# A helical minibinder against a DjlA N-terminal domain-containing protein

The starting design was a 65-residue minibinder that laid two helices against a largely helical surface of its target, a co-chaperone DjlA N-terminal domain-containing protein from Cytophaga.

Target sequence: MLTLFATKKTQTHKSHIMNLVQLAKADGKISKSESGLLIKIGERNGVSAEEVFEMVDASDDFFYKKPETDEQRFDQLYDLVEMMRIDGEVSPKEVAYTIGIAEKMGIRKAVAWILIQSIVEGQSLGKSRKALKHKAAEYLFI

Starting binder sequence: MTYEEAIRELMKMFEEVKNDPKALEEFLKIADEFIELVMKNPDKAKEYMKELKKKFDELIKKYKQ

Co-folded model of the target and the binder:
């Protein structure tokens, strides 16, 4: 059972990293800043830098395993917003990709729009991920 | 109309209906349609927001009655 549980957890983390890679590729080449952030988020999620680089080079579809809890959904969306903002300006194409990913995670379009703006504003005001997650719980449990 | 302006308007509408499950479900449906239209044609966002506000006013009358 431990091996099966570890496989499910690994699949969810790899799915999250793949979403981040897809977002970073949306405007073309992945920048140095984007690569650095991908590696940092990979480390937090137990995905090695080597695995991250393999995902960047891969073009194959990967079996997607969506997050199972609202807390995981928020954490994944938060990372996507951080990636979207790493180079300063946020393009409509990046927002569209992020909303599409949020829908795959089980978040309605309107809720995703609201959460993205809340995270952007909170990050600009220096609020912690924990504080923003607590506030967002009202939107994700409707 | 900017992205941030559209979000602020959506948040105002959400706050008005978040505690009424039927009203909220209808709001989320029309909001999803609005967002899809804006993503396809951002230059018309102001026009789409006017239509959303009209639909929202009708929704409020329905559930305030």
């Amino acid at each position: 059972m431990l091996t099966l549980f570890a496989t499910k957890k690994t699949q969810t983390h790899k799915s999250h990293i793949m979403n981040l890679v897809q977002l970073a590729k949306a405007d073309g080449k992945i920048s140095k800043s984007e690569s650095g952030l991908l590696i940092k988020i990979g480390e937090r999620n137990g995905v090695s830098a080597e695995e991250v680089f393999e995902m960047v080079d891969a073009s194959d579809d990967f079996f997607y395993k969506k997050p199972e809890t609202d807390e995981q959904r928020f954490d994944q969306l938060y990372d996507l917003v951080e990636m979207m903002r790493i180079d300063g300006e946020v393009s409509p194409k990046e927002v569209a990709y992020t909303i599409g990913i949020a829908e795959k995670m089980g978040i309605r379009k309107a809720v995703a729009w609201i959460l993205i703006q809340s995270i952007v504003e909170g990050q600009s005001l220096g609020k912690s991920r924990k504080a923003l997650k607590h506030k967002a719980a009202e939107y994700l449990f409707i | 109309m900017t992205y941030e302006e559209a979000i602020r308007e959506l948040m105002k509408m959400f706050e008005e209906v978040k505690n009424d499950p039927k009203a909220l479900e209808e709001f989320l449906k029309i909001a999803d349609e609005f967002i899809e239209l804006v993503m396809k044609n951002p230059d018309k966002a102001k026009e789409y927001m006017k239509e959303l506000k009209k639909k929202f006013d009708e929704l409020i009358k329905k559930y305030k009655q």

Binder helix 1 ran across the target's Trp113 and Ile114 toward Tyr139. Helix 2 formed salt bridges with the target's Arg108 and Lys109 and reached Ala96 and Ile99. All residues discussed with numbers above 65 belong to the target, and the rest to the binder. Structures and binding outcomes alike were computed, and none was measured. Each round was compared with the baseline, the best design up to that point.

## The Ala96–Ile99 patch and the Tyr139 edge

Round 1 changed the binder's Met39 to Phe, where the methionine had rested on the target's Ala96 and Ile99. The replacement was predicted to improve binding greatly and entered the baseline. Phe39 kept both partners, and the binder's Tyr3 gained contact with Pro92. A broad, rigid ring probably covered this nonpolar patch better than a flexible chain.

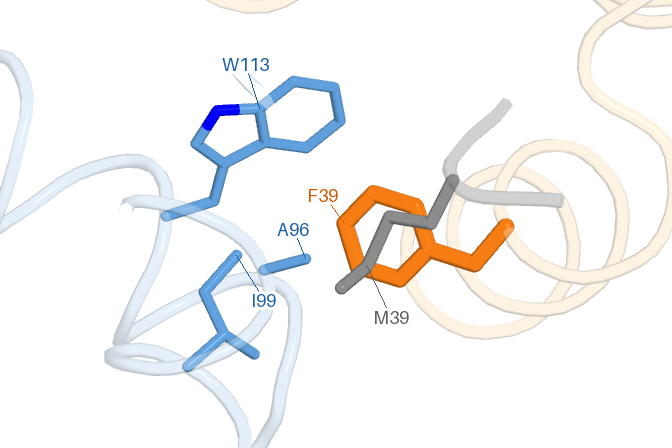
Met39 to Phe near Ala96, Ile99 and Trp113, with the old side chain in gray, the new one in orange and target residues in blue. In every panel, a dashed line is a polar contact in that particular model; the text follows the consensus of the predictions, so the two can differ.

In round 2, Phe14 to Tyr altered a helix 1 residue that lay against Ile114, Tyr139 and Leu140. The predicted effect was strongly negative. The complex could not be modelled with confidence, so the cause was uncertain, but the added hydroxyl may have been too long or too polar for this hydrophobic site.

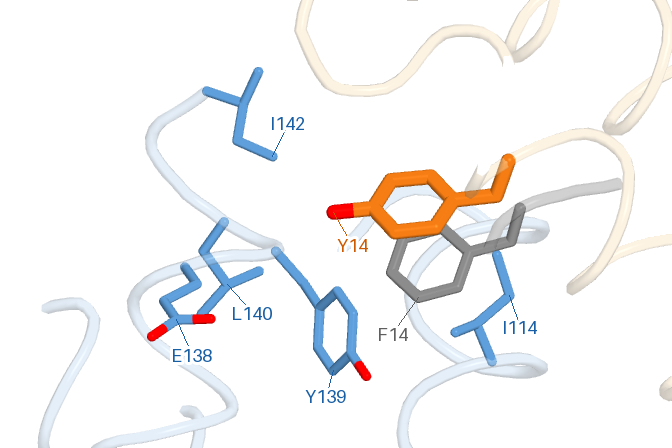
Phe14 to Tyr, with target Ile114, Tyr139, Leu140 and Ile142.

Round 3 changed Lys18 to Glu, in a binder loop that leaned on Tyr139. The calculation disfavored this replacement. Glu18 only grazed the tyrosine, and Tyr3 lost Pro92. Lysine's longer hydrocarbon stem may have suited the ring better, and a negative charge may have been unwelcome near the target's Glu138.

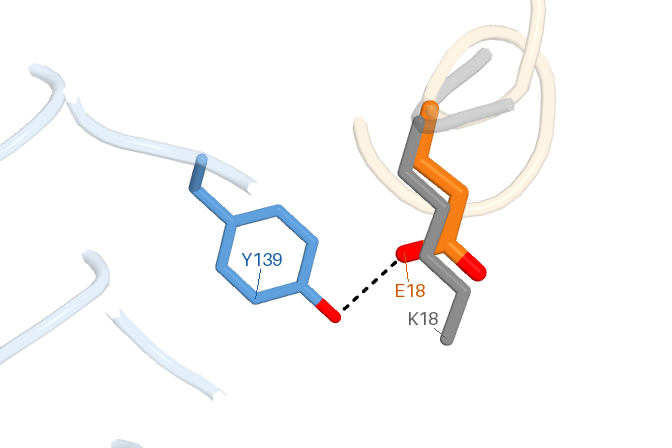
Lys18 to Glu beside target Tyr139.

## The surface from Arg108 to Gln117

Round 4 changed Leu28 to Ala on helix 2, where the leucine had contacted the target's Val111. This was predicted to destabilize the complex severely. Ala28 lost Val111 and merely brushed Arg108 and Ala110, which suggested that a methyl group could not fill the space between the proteins.

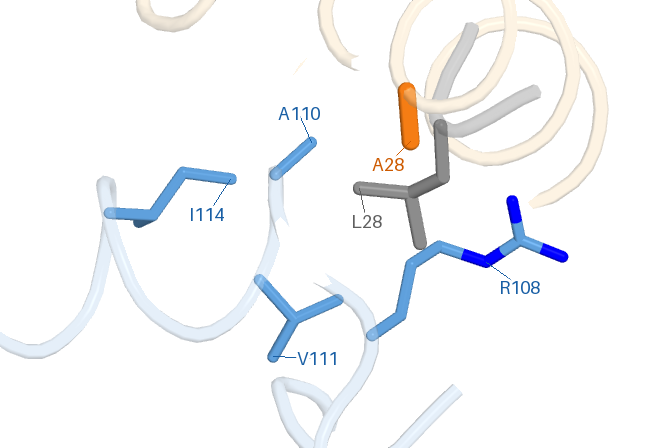
Leu28 to Ala, with target Arg108, Ala110, Val111 and Ile114.

Round 5 combined Ile7 to Gly with Glu36 to Asp. The isoleucine had lain on Trp113 and Gln117, and the glutamate had paired with Lys109. Together the replacements were predicted to be beneficial, and both joined Phe39 in the baseline.

Gly7 made little contact, while Asp36 kept the salt bridge. The binder's Ala6 settled against Trp113, and Tyr3 exchanged side-chain packing with Pro92 and Trp113 for contact with Val90 and a backbone hydrogen bond to Trp113. Removing bulk may have let helix 1 sit differently, although neither replacement was tested alone.

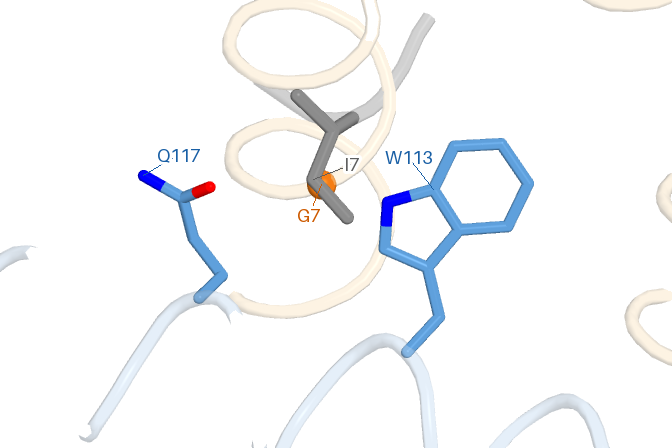
Ile7 to Gly, with target Trp113 and Gln117.

Round 6 paired Ala6 to Met with Phe39 to Met. Ala6 had touched Trp113, and Phe39 had by then spanned Ala96, Ile99 and Trp113. The pair was predicted to be neutral and was not retained. Met6 stayed on Trp113 and Met39 held only Ala96, while Tyr3 left Val90 and returned to Pro92 and Trp113. Given round 1, gains around helix 1 may have offset the loss of the ring, or the ring may have mattered less in this background.

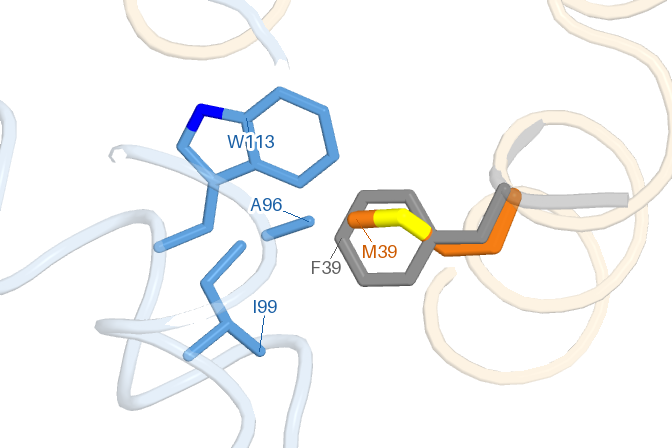
Phe39 to Met, with target Ala96, Ile99 and Trp113.

## Polar positions on both helices

In round 7, Glu25 to Ser was accompanied by Lys29 to Trp. Glu25 had formed a salt bridge with the target's Arg108, which Lys29 only skimmed. Predicted binding was essentially unchanged, and the baseline stood. Ser25 had no lasting partner and Trp29 remained peripheral, while the binder's Arg8 gained Gln117 and Phe14 traded Leu140 for Ile142. The salt bridge appeared dispensable in this combination, perhaps because Asp32 also paired with Arg108.

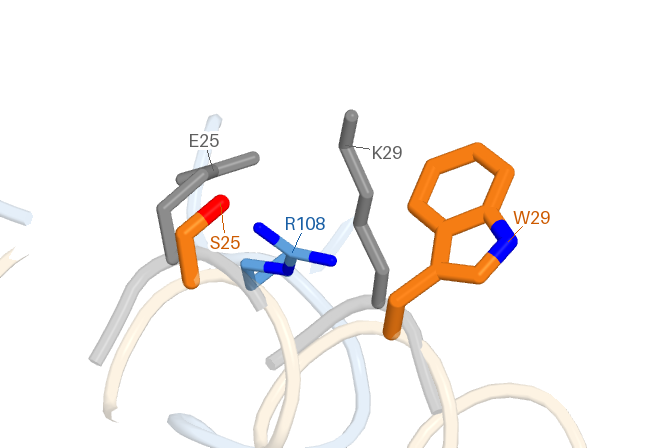
Glu25 to Ser and Lys29 to Trp beside target Arg108.

Round 8 changed Asp32 to Thr. Besides pairing with Arg108, the aspartate had touched Lys109 and hydrogen-bonded to the backbone of Ala110. The calculation showed no real preference, so Asp32 stayed. Thr32 kept only faint contact with Lys109 and Ala110, and the contacts did not explain why these losses cost so little.

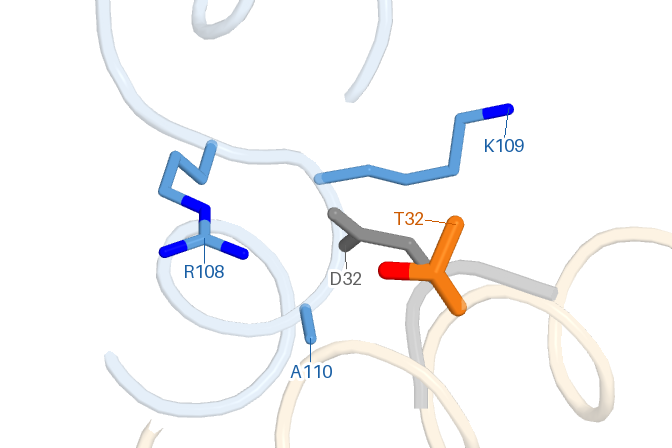
Asp32 to Thr, with target Arg108, Lys109 and Ala110.

Round 9 changed Glu15 to Gly, at a helix 1 position without a consistent target partner. The predicted effect was negligible, and the replacement was dropped. Gly15 likewise stayed clear of the target, as expected for a position outside the interface. Nearby, Lys18 gained a salt bridge with Glu138 and Phe14 lost Leu140.

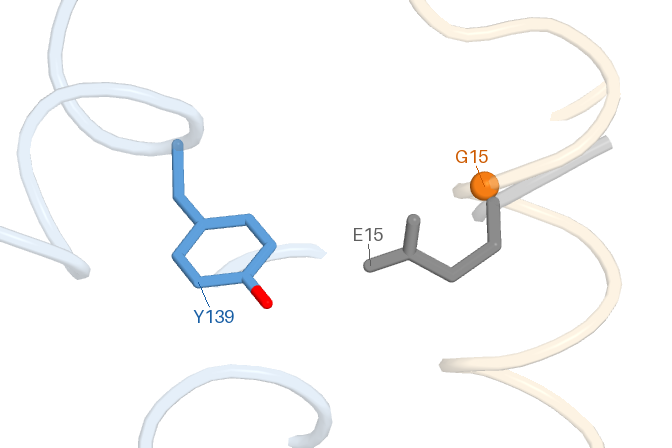
Glu15 to Gly near target Tyr139.

Round 10 changed Asp32 to Tyr, again altering the binder residue that engaged Arg108, Lys109 and Ala110. This was predicted to be highly deleterious. No reliable binding arrangement emerged. Because threonine had been tolerated, lost charge was an unlikely sole cause, and the ring was more plausibly too large to fit so near the target's backbone.

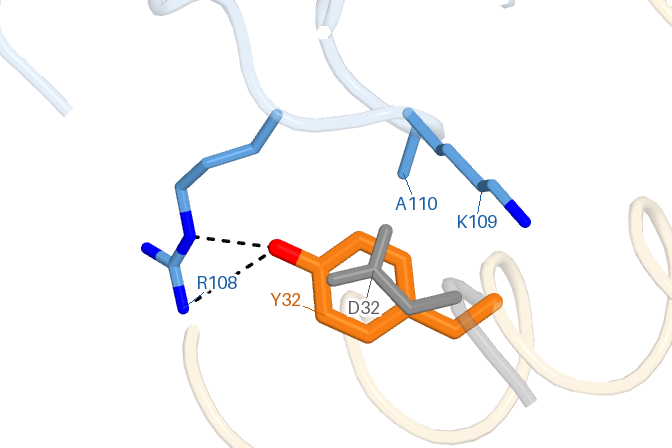
Asp32 to Tyr, with target Arg108, Lys109 and Ala110.

In round 11, Arg8 to Lys modified a residue in light contact with Gln117 and Glu121. It was predicted to be neutral, leaving the baseline as it was. Lys8 rested against Gln117, while Lys18 paired with Glu138 and Phe14 lost Leu140. Either long, positive side chain seemed adequate at this edge.

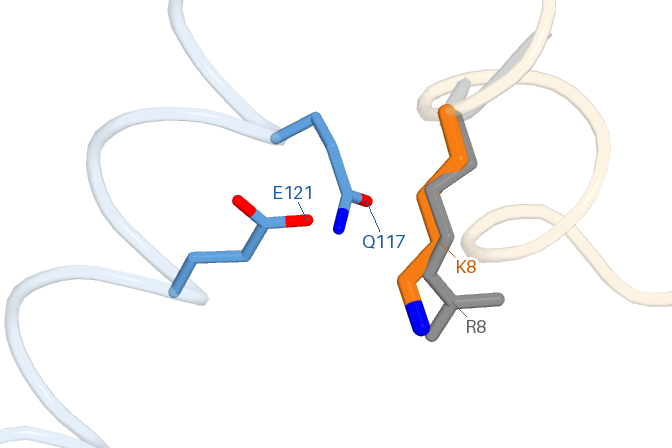
Arg8 to Lys, with target Gln117 and Glu121.

## The hydrophobic face around Trp113 and Ile114

Round 12 changed Phe14 to Ile, where the ring had contacted Ile114, Tyr139 and Leu140. The calculation neither favored nor disfavored it, and Phe14 was kept. Ile14 held Ile114 and Tyr139 and reached Ile142 in place of Leu140. Glu15 hydrogen-bonded to Tyr139 but approached the like-charged Glu138, which paired with Lys18, and Leu28 lost Val111. Taken with round 2, this suggested that the site needed nonpolar character more than aromaticity.

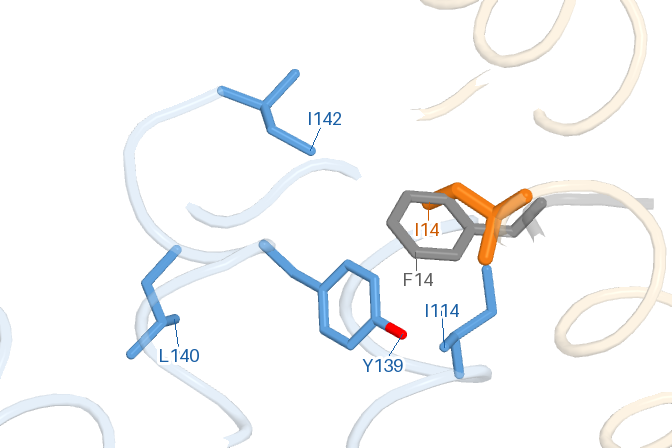
Phe14 to Ile, with target Ile114, Tyr139, Leu140 and Ile142.

Round 13 changed Ile35 to Thr, at a helix 2 position lying against Lys109, Ala110 and Trp113. The predicted stability of the complex hardly moved, and the replacement was set aside. Thr35 lost Ala110, but the binder's Phe34 and Val38 reached Trp113, and Asp36 took over from Asp32 in lying against Lys109. Closer approach by these neighbors may have balanced the cost of a hydroxyl in nonpolar surroundings.

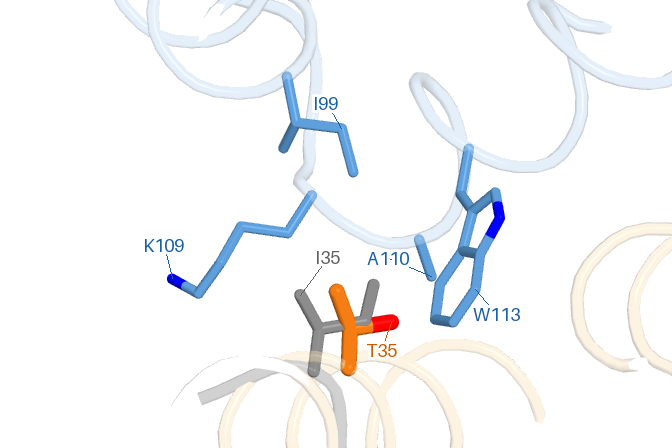
Ile35 to Thr, with target Ile99, Lys109, Ala110 and Trp113.

Round 14 introduced Gly7 to Phe together with Met11 to Tyr. Gly7 had scarcely met Trp113 and Gln117, whereas Met11 had covered Ile114, Gln117 and Ser118. The pair was predicted to impair binding. Phe7 nevertheless contacted Val95, Trp113, Ile116 and Gln117, and Tyr11 added a hydrogen bond to Lys135. However, Tyr3 shifted from Val90 to Pro92 and lost its backbone hydrogen bond, and the binder's Leu10 lost Ile114. The added bulk may have displaced helix 1, though neither ring could be blamed individually.

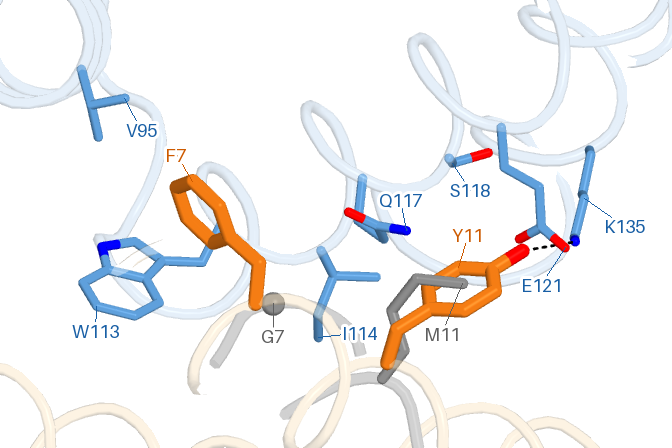
Gly7 to Phe and Met11 to Tyr, with target residues including Val95, Trp113, Ile114, Gln117 and Lys135.

Round 15 combined Lys29 to Leu with Phe39 to Pro. Lys29 had lain at the fringe of Arg108, and Phe39 on Ala96, Ile99 and Trp113. The predicted effect was negative. Leu29 remained marginal, and Pro39 made no persistent contact with the target. Proline, which uncovered the patch and tends to disrupt helices, was the likelier cause, although it was not tested alone.

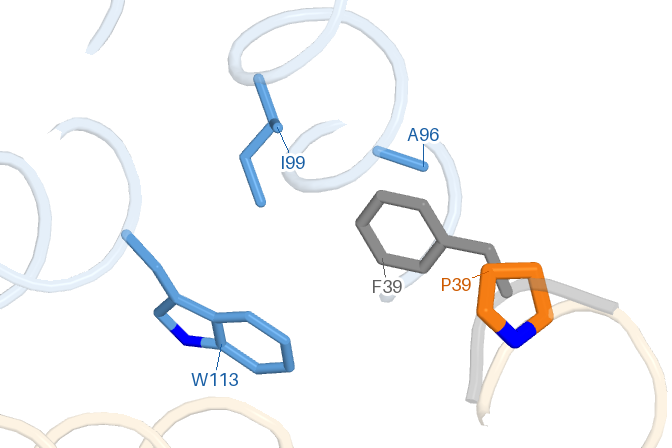
Phe39 to Pro, with target Ala96, Ile99 and Trp113.

Round 16 changed Ile35 to Val, at the position contacting Lys109, Ala110 and Trp113. The replacement was favored by the calculation and entered the baseline. Val35 kept the same partners. As with threonine, Phe34 reached Trp113 and Asp36 displaced Asp32 against Lys109, and here Tyr3 also gained Met84. Valine probably offered threonine's compactness without its polarity.

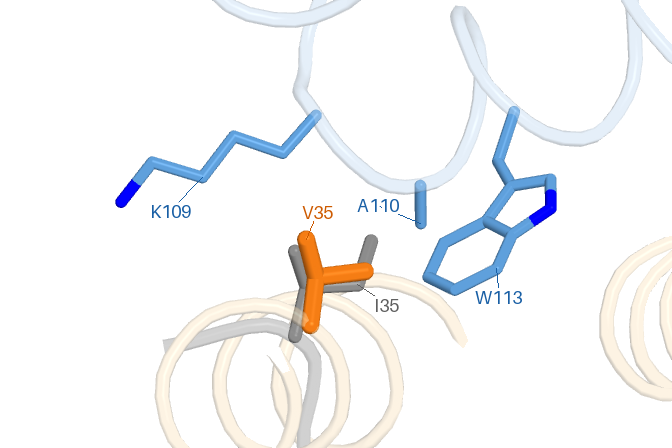
Ile35 to Val, with target Lys109, Ala110 and Trp113.

## The resulting interface

The best design overall came from round 16 and carried Ile7 to Gly, Ile35 to Val, Glu36 to Asp and Met39 to Phe. Its interface was modelled with confidence, and its predicted binding was far better than that of the starting design.

Final binder sequence: MTYEEAGRELMKMFEEVKNDPKALEEFLKIADEFVDLVFKNPDKAKEYMKELKKKFDELIKKYKQ

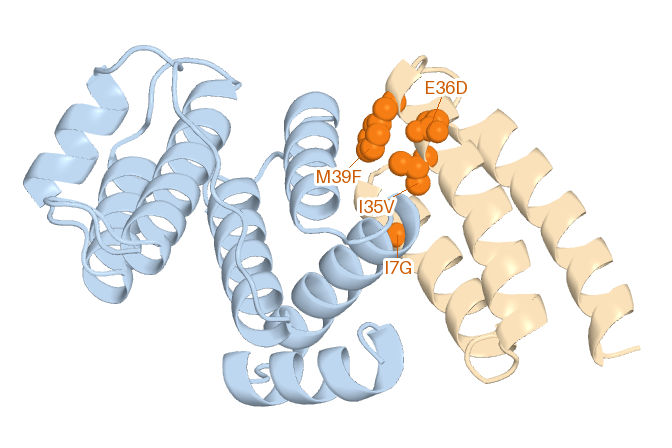
The whole final complex, with the target in pale blue, the binder in pale orange and side chains that differ from the start as orange spheres.

The predictions favored a close hydrophobic fit around the target's Trp113, which was contacted by the binder's Tyr3, Ala6, Leu10, Phe34, Val35 and Phe39. They favored an aromatic ring at position 39 over Ala96 and Ile99, a compact nonpolar residue at 35, leucine's bulk at 28 against Val111, and Phe or Ile at 14 against Ile114 and Tyr139. Glycine at 7 was favored in combination with an aspartate at 36 that paired with Lys109, and lysine was preferred to glutamate at 18.

The salt bridges to Arg108 appeared individually dispensable, provided that position 32 stayed small. The calculations argued against tyrosine at 14 or 32, alanine at 28, paired aromatic rings at 7 and 11, and probably proline at 39.